Changing a Minibinder for the BP74 N-terminal Domain-Containing Protein, One Variant at a Time

The target is the BP74 N-terminal domain-containing protein: MRRTITKVGSLAAVSMFALAVAQPAQAAQSGGAGTRPAAYFEFTDGKDTFVFQLTDPARIKQARDIISGVDKENVGVMGTVVKTPAPYNKPWKYQLAPDSVKFFSMAVEVCDASIAYVNDHLSEVGGALLPNSTWCPWSSKLKREITAP
The binder, an 81-residue minibinder, starts as: QELSAEQSERLLARLEERLEQRLPPAESRSITIEALPEPGGGPILLFKFKDAGLSPEQRARRRATVRRIIEEVYAEVAAEQ

Here is the predicted structure of the unmutated complex.
């Protein structure tokens, strides 16, 4: 039996300060925010489907490995609930924080709830339901990548 | 039901022991437990299985067995204060 402990707050290595270089004034420049890759994925809980965004290249690769069948083991989806809708995730009134998403085989059920149940009890999230807003639907299975909206 | 930090440590230790007792050694070695810290409570336990070599039916059966063991141990620890 192997145990892996994820440590929170590991001291980050000192990064070189990236000084903002003055960009030439360009009136026709498209939004630079579109240069960071974002990918969109769908999972099911057996009844409904839910769309989430990933922006971390390693997590995006992991999601694609799961969908392609390279990873048959870690098909469950978890993350932190944010109580605002996302345009790519209709009809749900909430979304997953993209940087919080992880994949797993099985989890303890303290964080288990269906997509619809969270949606119908959203005011309770972070209190009586999902006390830290951490959500790990144990029936979840990553399903497919979808086209960016 | 949320567990305290002390209960969560007990849960993890007891679960590792119980899985090693109840499962063949090859099966228990194929399971990794990741503990994710949670503010104000005990960690969430994520299980990662090395079971890609099993058929989908065999994988589902084994995971169902492990889930029952986890639920039993969780209930025991939760009842102990």
């Amino acid at each position: 039996m192997r145990r892996t402990i994820t440590k929170v707050g590991s001291l980050a290595a000192v990064s070189m300060f990236a000084l903002a270089v003055a960009q030439p004034a360009q009136a026709a420049q498209s939004g630079g925010a579109g240069t960071r890759p974002a990918a969109y994925f769908e999972f099911t809980d057996g009844k409904d489907t839910f769309v989430f965004q990933l922006t971390d290249p390693a997590r995006i690769k992991q999601a694609r490995d799961i969908i392609s069948g390279v990873d048959k083991e870690n098909v469950g989806v978890m993350g932190t609930v944010v109580k605002t809708p996302a345009p790519y995730n209709k009809p749900w009134k909430y979304q997953l924080a993209p940087d919080s998403v992880k994949f797993f085989s099985m989890a303890v059920e303290v964080c288990d709830a269906s997509i619809a149940y969270v949606n119908d009890h959203l005011s309770e999230v972070g209190g009586a339901l999902l006390p830290n807003s951490t959500w790990c639907p144990w029936s979840s299975k990553l399903k497919r990548e979808i086209t960016a909206p | 039901q949320e567990l305290s930090a002390e209960q969560s440590e007990r849960l993890l230790a007891r679960l590792e022991e119980r899985l090693e007792q109840r499962l063949p050694p090859a099966e228990s070695r194929s399971i990794t437990i990741e503990a994710l810290p949670e503010p104000g409570g005990g960690p969430i336990l994520l299980f990662k299985f090395k079971d890609a070599g099993l058929s989908p039916e065999q994988r589902a059966r084994r995971r169902a067995t492990v889930r029952r063991i986890i639920e039993e141990v969780y209930a025991e620890v939760a009842a102990e204060q």
Every structure and every binding outcome in this talk is computed from models; nobody has measured any of them.

Variant 1. We begin on the binder's third helix with Ile70Leu. In the starting design, Ile70 rests against the target's Val108. Predicted affinity falls, and the starting design remains the current lead. The model does not settle on a placement for this variant, so there are no new contacts to read. Leucine is as greasy as isoleucine, so side-chain shape is a likelier reason than polarity.

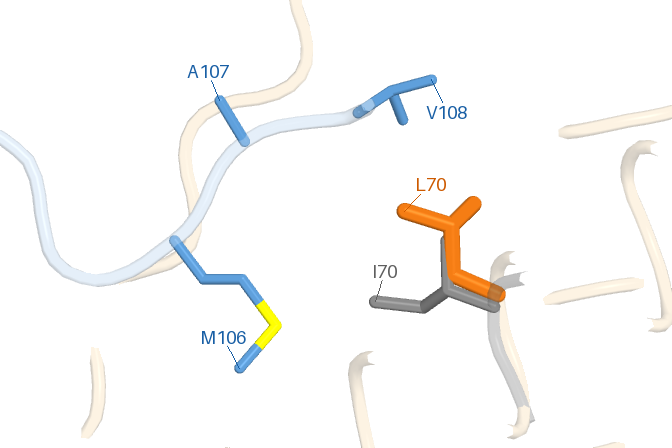
Close-up of Ile70Leu laid onto the earlier design's pose, with the old side chain in gray, the new one in orange and the target's Met106, Ala107 and Val108 in blue. Dashes in these pictures mark polar contacts in a single prediction; some don't hold up in repeat predictions, and the text doesn't count them.

Variant 2. Two swaps come together: Ser28Leu and Leu36Asn. Ser28, on the binder's second helix, only brushes the target's Met1. Leu36, on the binder's first strand, lies against the target's Thr6, Met78 and Lys102. Predicted affinity drops steeply, and the current lead stays. No reliable new interface emerges. Polar asparagine probably suits the neighborhood of Met78 less well than leucine does, but the pair cannot be separated.

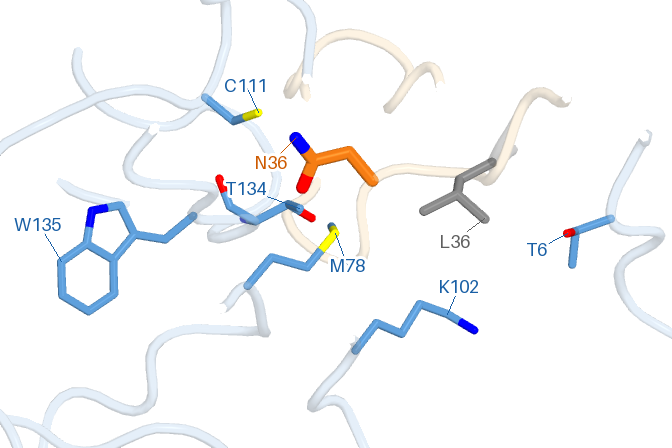
Close-up of Leu36Asn laid onto the earlier design's pose, with the target's Thr6, Met78, Lys102, Cys111, Thr134 and Trp135.

Variant 3. Leu36 changes again, now as Leu36Glu, alongside Ala52Lys. Leu36 still contacts the target's Thr6, Met78 and Lys102. Ala52, in a binder loop, touches the target's Glu73 and hydrogen-bonds to it through its own backbone. Together the swaps are expected to hurt, and neither is kept. The modelled complex is too uncertain to give new contacts. Each new side chain has an opposite charge nearby, Lys102 for one and Glu73 for the other, yet that does not rescue the pair. Placing a charge beside Met78 may be part of the cost.

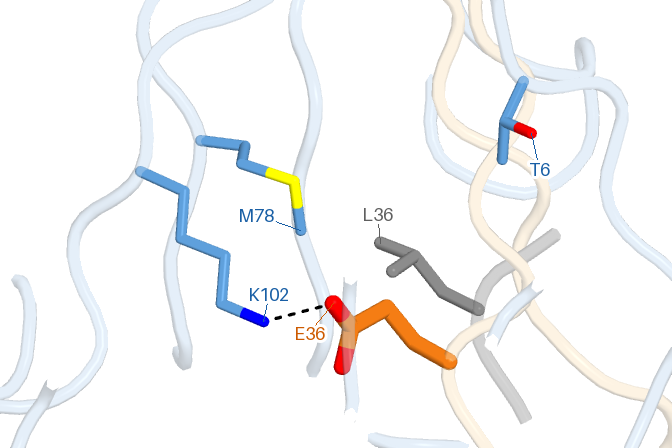
Close-up of Leu36Glu, with the target's Thr6, Met78 and Lys102.

Variant 4. The swaps are Leu46Trp and Glu71Asn. Leu46, on the binder's second strand, nestles against the target's Met78, Phe104 and Ala107. Glu71, on the third helix, has no lasting contact with the target. The combination is predicted to be very harmful, so the current lead is unchanged. Again the model offers no dependable pose. Tryptophan is much bulkier than leucine and may not fit among those three residues, though Glu71Asn changed at the same time.

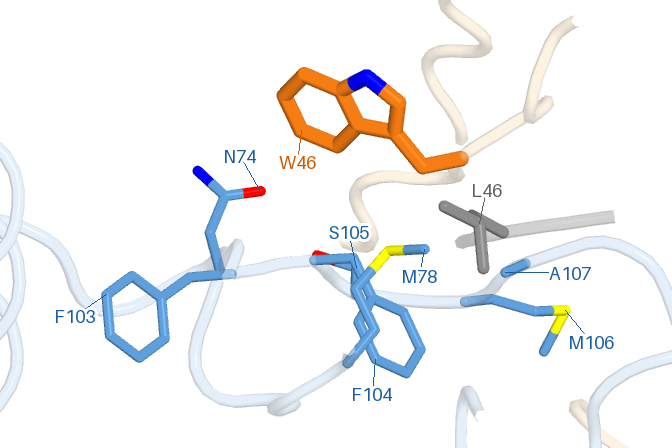
Close-up of Leu46Trp, with the target's Asn74, Met78, Phe103, Phe104, Ser105, Met106 and Ala107.

Variant 5. Here we have Glu34Lys with Lys50Thr. Glu34, on the first strand, contacts the target's Thr6 and hydrogen-bonds to it. Lys50, in a loop, grazes the target's Glu73. Predicted affinity is lower, and both swaps are dropped. The new contacts cannot be read with any confidence. One plausible factor is charge: Glu34Lys replaces an acid with a base near a stretch of target that already carries Arg2 and Arg3. A single pair cannot say how much each swap matters.

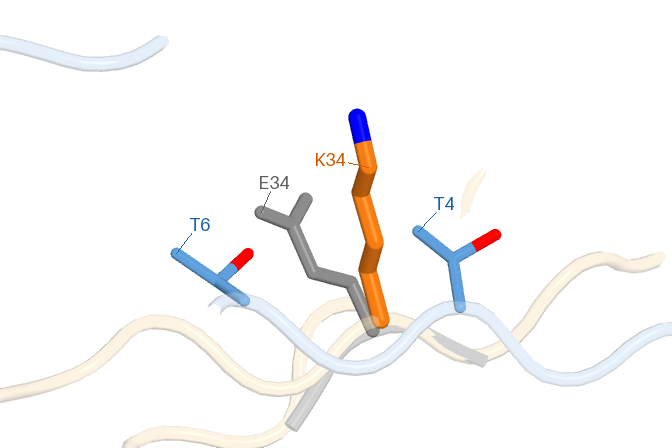
Close-up of Glu34Lys laid onto the earlier design's pose, with the target's Thr4 and Thr6.

Variant 6. A single swap, Phe49Leu, sits on the second strand. Phe49 lies on the target's Ser105 and Met106, and its backbone hydrogen-bonds to Ser105. Predicted affinity rises, and this variant becomes the current lead. Leu49 keeps all of those contacts. Elsewhere, the binder's Phe47 gains contact with the target's Ala107 and Val66 gains contact with Met106, while Glu16 gives up a salt bridge with Arg3. The smaller leucine may simply fit this spot more easily while staying greasy.

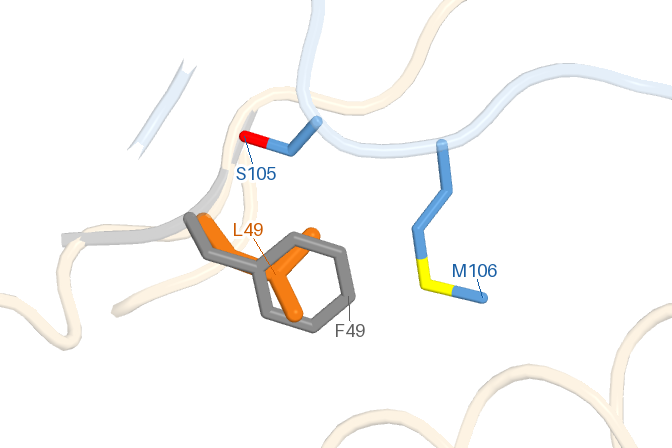
Close-up of Phe49Leu, with the old binder laid onto the new pose and the target's Ser105 and Met106.

Variant 7. Next come Thr32Asn and Arg67Met. In the current lead, Thr32 on the first strand has no steady target contact. Arg67, on the third helix, rests on the target's Met106 and Trp138. The pair is expected to hurt badly and goes no further. The model cannot place the variant firmly. Methionine is itself greasy, so a lack of greasy surface beside Met106 does not explain the result, and the contacts leave the cause open.

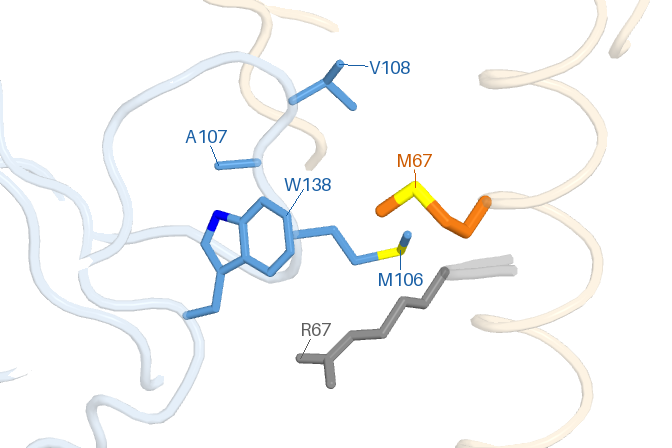
Close-up of Arg67Met, with the target's Met106, Ala107, Val108 and Trp138.

Variant 8. Glu2Trp is tried alone, near the start of the binder. Glu2 sits in a loop and touches the target's Pro131. The swap is predicted to be harmless but no more than that: affinity is about level, and the current lead keeps its glutamate. Trp2 touches Pro131 too. The pose shifts, and the binder's Phe47 picks up the target's Val108. With the main contact at this position unchanged, a level outcome is unsurprising.

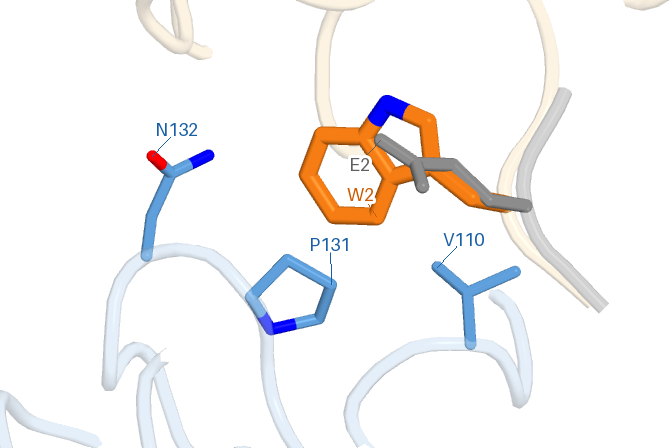
Close-up of Glu2Trp, with the target's Val110, Pro131 and Asn132.

Variant 9. Another single swap, Ile44Gln, falls on the second strand. Ile44 packs against the target's Cys111 and Thr134. Predicted affinity falls a long way, and the isoleucine stays. No trustworthy arrangement replaces the old one. Glutamine is polar where isoleucine is greasy, so the likely cost is a poorer match to this patch. Because nothing else changed, the predicted loss belongs to this position.

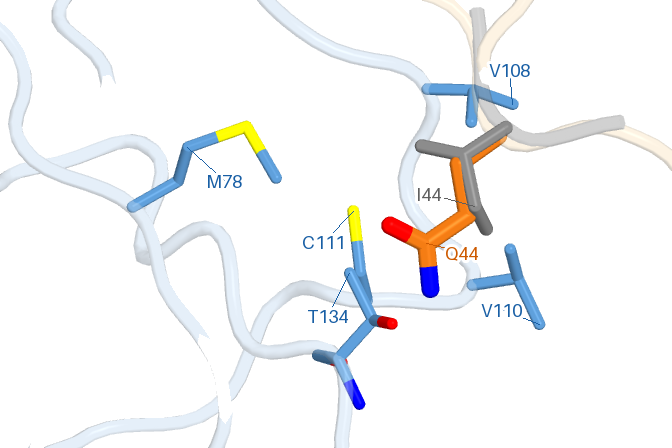
Close-up of Ile44Gln laid onto the earlier design's pose, with the target's Met78, Val108, Val110, Cys111 and Thr134.

Variant 10. Phe47Thr is combined with Arg63Leu. Phe47, on the second strand, pairs backbone to backbone with the target's Ser105 and Met106, and its side chain covers Met106 and Ala107. Arg63, on the third helix, contacts the target's Glu73 and Ser105, and its side chain hydrogen-bonds to the backbone of Glu73. The two swaps together are predicted to be severely harmful, and the current lead stands. The new interface is unresolved. Threonine offers far less greasy surface than phenylalanine, and leucine cannot hydrogen-bond through its side chain; either loss could contribute.

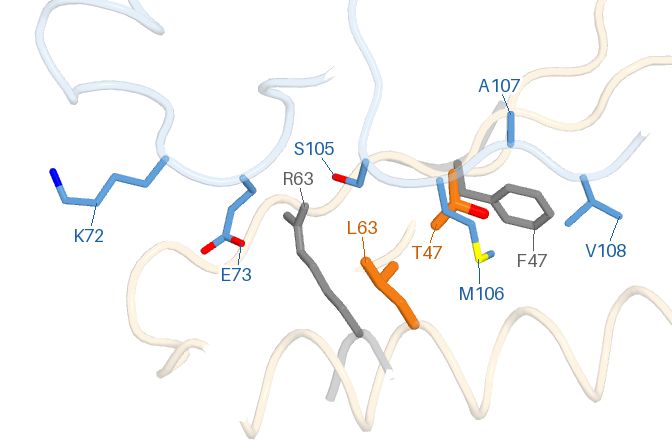
Close-up of Phe47Thr and Arg63Leu, with the target's Lys72, Glu73, Ser105, Met106, Ala107 and Val108.

Variant 11. The swaps are Leu45Ala and Asp51Ala. Leu45, on the second strand, pairs through its backbone with the target's Val108 and also packs against it. Asp51, in the following loop, hydrogen-bonds to the target's Glu73 through its backbone, though its acidic side chain sits near that like charge. Predicted affinity is far lower, so neither alanine is carried forward. The modelled contacts are not clear enough to interpret. Alanine's smaller side chain probably covers Val108 less well, but Asp51Ala cannot be excluded as a cause.

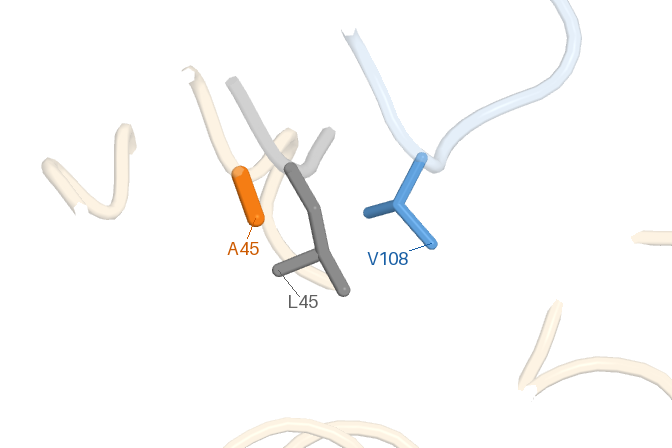
Close-up of Leu45Ala, with the target's Val108.

Variant 12. Glu20Val, on the first helix, joins Pro37Glu, in a loop. Neither original residue has a steady target contact. This variant is expected to hurt, and the current lead remains. Yet this time there are contacts to see. Val20 lightly meets the target's Val8 and Gly9, while Glu37 packs against Arg2 and pairs with it backbone to backbone. The binder's Ile31 reaches Val8, Glu34 forms a salt bridge with Arg3, and Phe47 reaches Val108; Leu46 leaves Ala107. These mostly added contacts do not explain the lower prediction.

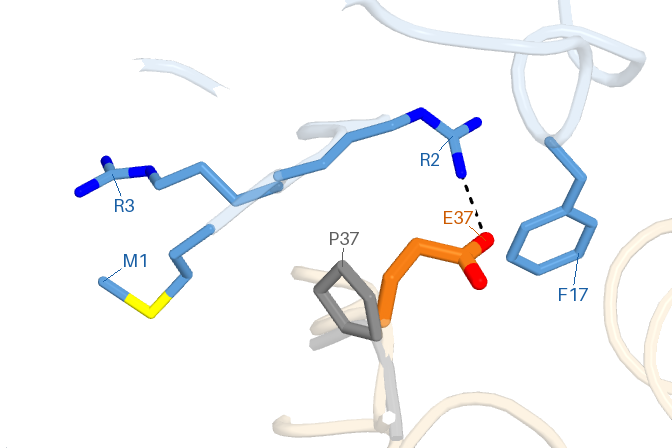
Close-up of Pro37Glu, with the target's Met1, Arg2, Arg3 and Phe17.

Variant 13. Two swaps on the third helix: Arg67Glu and Tyr74Arg. Arg67 rests on the target's Met106 and Trp138, and Tyr74 grazes Val110. Predicted affinity is higher, and both swaps enter the current lead. Glu67 still contacts Met106 but not Trp138. Arg74 forms a salt bridge with the target's Glu109, an attraction of opposite charges that may well help. The rest of the interface adjusts: the binder's Ile44 gains Cys136, Phe47 trades Ala107 for Val108, and Leu49 gains Glu73 but gives up its backbone hydrogen bond to Ser105. Leu45 no longer packs on Val108. Credit belongs to the pair.

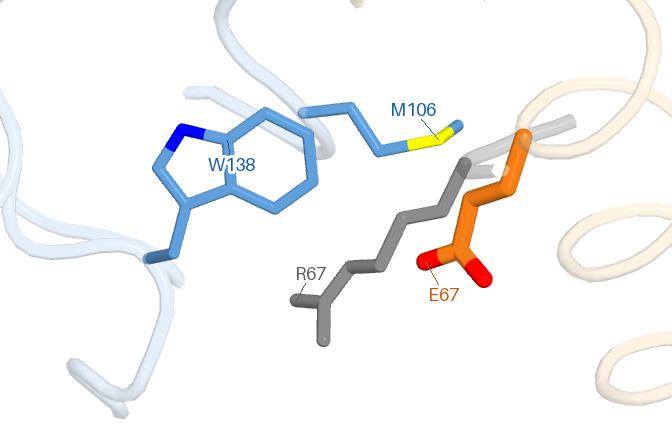
Close-up of Arg67Glu, with the target's Met106 and Trp138.

Variant 14. Pro37Trp meets Arg59Tyr. In the current lead, Pro37 touches the target's Val8, and the binder's Arg59, on the third helix, packs on Glu73 and forms a salt bridge with it. Predicted affinity plunges, and both original residues stay. The model gives no stable view of the new contacts. Tyrosine is uncharged and cannot replace that salt bridge, a likely part of the penalty, although Pro37Trp may contribute as well.

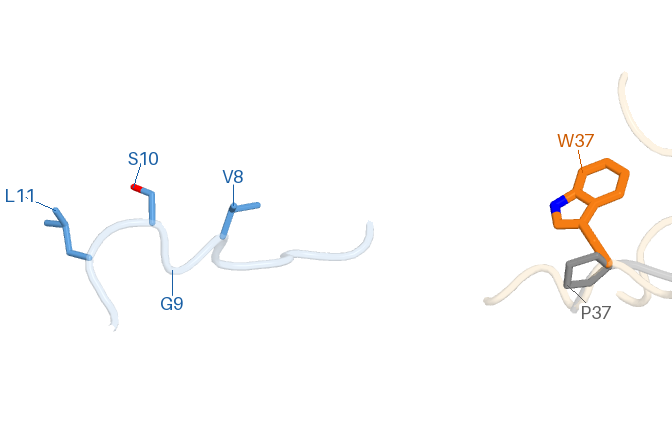
Close-up of Pro37Trp, with the target's Val8, Gly9, Ser10 and Leu11.

Variant 15. Ser28Tyr is paired with Lys48Glu. Ser28 has no steady contact, and Lys48, on the second strand, skims the target's Asn74, Phe103 and Ser105. Together they are predicted to be strongly harmful, and the current lead is retained. Tyr28 now packs on the target's Val8 and Gly9. Glu48 touches Asn74 and Phe103 and forms a salt bridge with the target's own Arg59. The pose shifts, bringing the binder's Glu9 to Arg3 and Glu16 to Lys7, both as salt bridges. But Glu34 leaves Thr6 and Lys102, and Leu36 leaves Met78. The new charge pairs may not repay those losses.

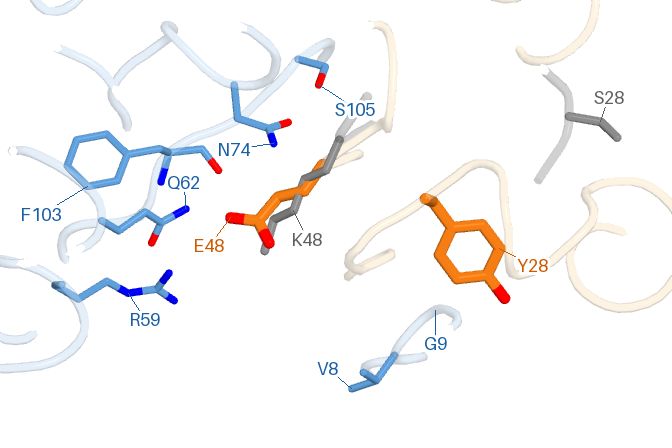
Close-up of Lys48Glu and Ser28Tyr, with the target's Val8, Gly9, Arg59, Gln62, Asn74, Phe103 and Ser105.

Variant 16. The pair is Glu16Arg and Glu38Gln. Glu16, on the first helix, barely meets the target's Arg3. Glu38, in a loop, packs on Asn132 and hydrogen-bonds to Asn132 and Thr134. Predicted affinity improves, and both swaps join the current lead. Arg16 has no steady contact. Gln38 still packs on Asn132, without the earlier hydrogen bonds. The pose shifts, and the binder's Glu34 moves off Thr6. With fewer contacts on show, the interface does not account for the gain, nor can we divide it between the swaps.

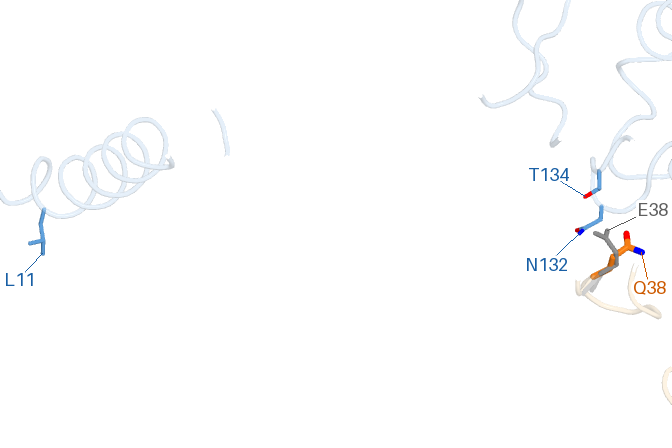
Close-up of Glu38Gln, with the target's Leu11, Asn132 and Thr134.

Variant 17. We return to the binder's second residue with Glu2Arg. In the current lead, Glu2 barely reaches the target's Val110. The swap is predicted to be helpful, and it is carried forward. Arg2 packs more firmly on Val110, and the binder's Pro39 gains Pro131, while Leu46 moves away from Ala107. The target's Glu109 is next to Val110 in sequence, so exchanging a negative charge for a positive one may ease repulsion here, though no salt bridge appears.

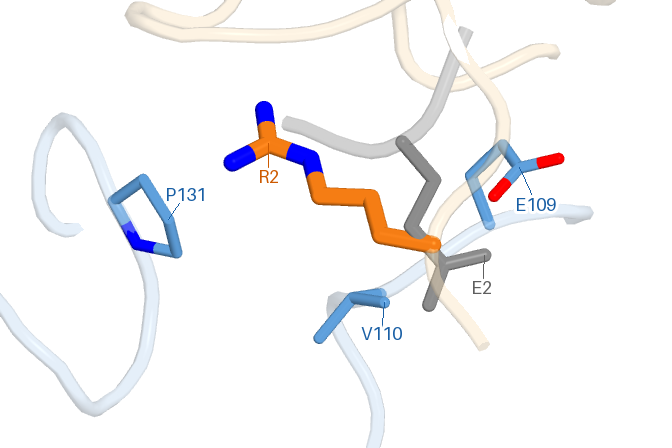
Close-up of Glu2Arg, with the target's Glu109, Val110 and Pro131.

Variant 18. Ile31Leu is a lone swap on the first strand. Ile31 has no steady contact with the target in the current lead. Predicted affinity declines, and isoleucine is kept. Leu31 makes no steady contact either, though the binder's Arg63 gains Met106. The contacts do not explain the decline. An effect within the binder itself is possible, since the two side chains differ in shape.

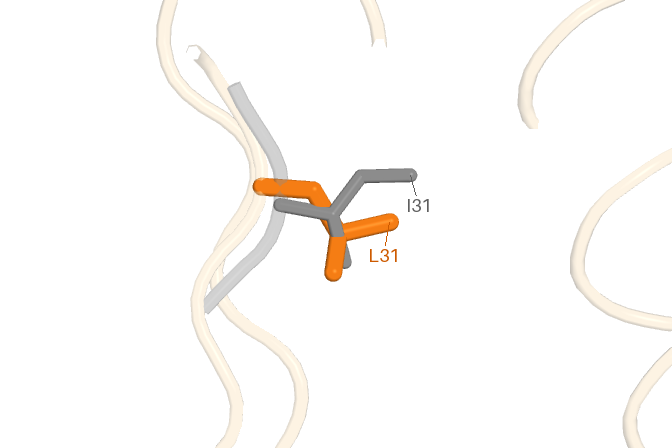
Close-up of Ile31Leu, where no target residue is close enough to be drawn.

Variant 19. Lys48Ala revisits the second strand. Lys48 skirts the target's Asn74, Phe103 and Phe104. Predicted affinity is essentially unchanged, so the current lead keeps its lysine. Ala48 has only light contact with Asn74 and Ser105. Nearby, the binder's Leu46 gains Lys102 and Leu36 gives up Met78. The long, charged side chain of lysine probably contributes little here.

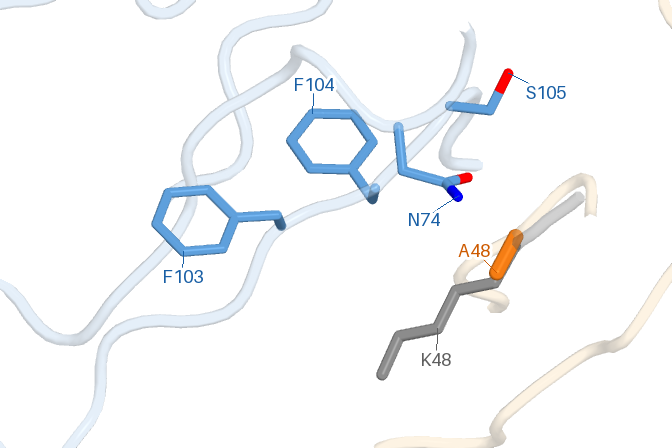
Close-up of Lys48Ala, with the target's Asn74, Phe103, Phe104 and Ser105.

That is the last variant. The overall best is the design reached with Glu2Arg, which also carries Glu16Arg, Glu38Gln, Phe49Leu, Arg67Glu and Tyr74Arg. Its predicted affinity is far higher than that of the starting design.

The final binder reads: QRLSAEQSERLLARLRERLEQRLPPAESRSITIEALPQPGGGPILLFKLKDAGLSPEQRARRRATVERIIEEVRAEVAAEQ

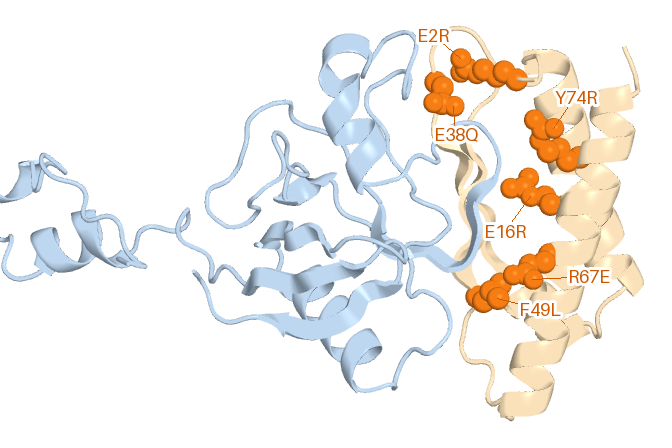
The whole final complex, with the target in pale blue, the binder in pale orange and the side chains that differ from the start as orange spheres.

So what does this target want from a binder? The predictions favor a greasy second strand laid along target residues 105 to 108. Ile44 should stay greasy, since glutamine alone is predicted to cost a great deal. Leu45, Leu46 and Phe47 also look worth keeping: alanine, tryptophan and threonine at these positions all came with large predicted losses, though each had a partner swap. At position 49, leucine is favored over phenylalanine. On the first strand, Leu36 suits Met78; asparagine and glutamate both did poorly there, again in pairs.

The third helix works with both grease and charge. At position 70, against Met106 and Val108, isoleucine is favored over leucine. Arg59, Arg62 and Arg63 form modelled salt bridges with the target's Glu73, and Arg74 does the same with Glu109. It is therefore sensible to keep positive charge facing those acids, while remembering that Arg74 arrived together with Glu67. At the binder's start, arginine at position 2 is favored over glutamate, while tryptophan made little difference.

The predictions advise against polar side chains in the greasy patch around Ile44, and they urge caution with oversized ones at Leu46. Glu34, which pairs with Lys102 in the final model, is best left acidic, although its lysine swap was tested only in company. Positions 28 and 37 fared poorly in every pair that changed them, so they are doubtful places to experiment. Position 48 tolerates alanine. Lastly, contact counting has limits: Ile31Leu lowers the prediction without touching the target, and the gain from Glu16Arg with Glu38Gln remains unexplained.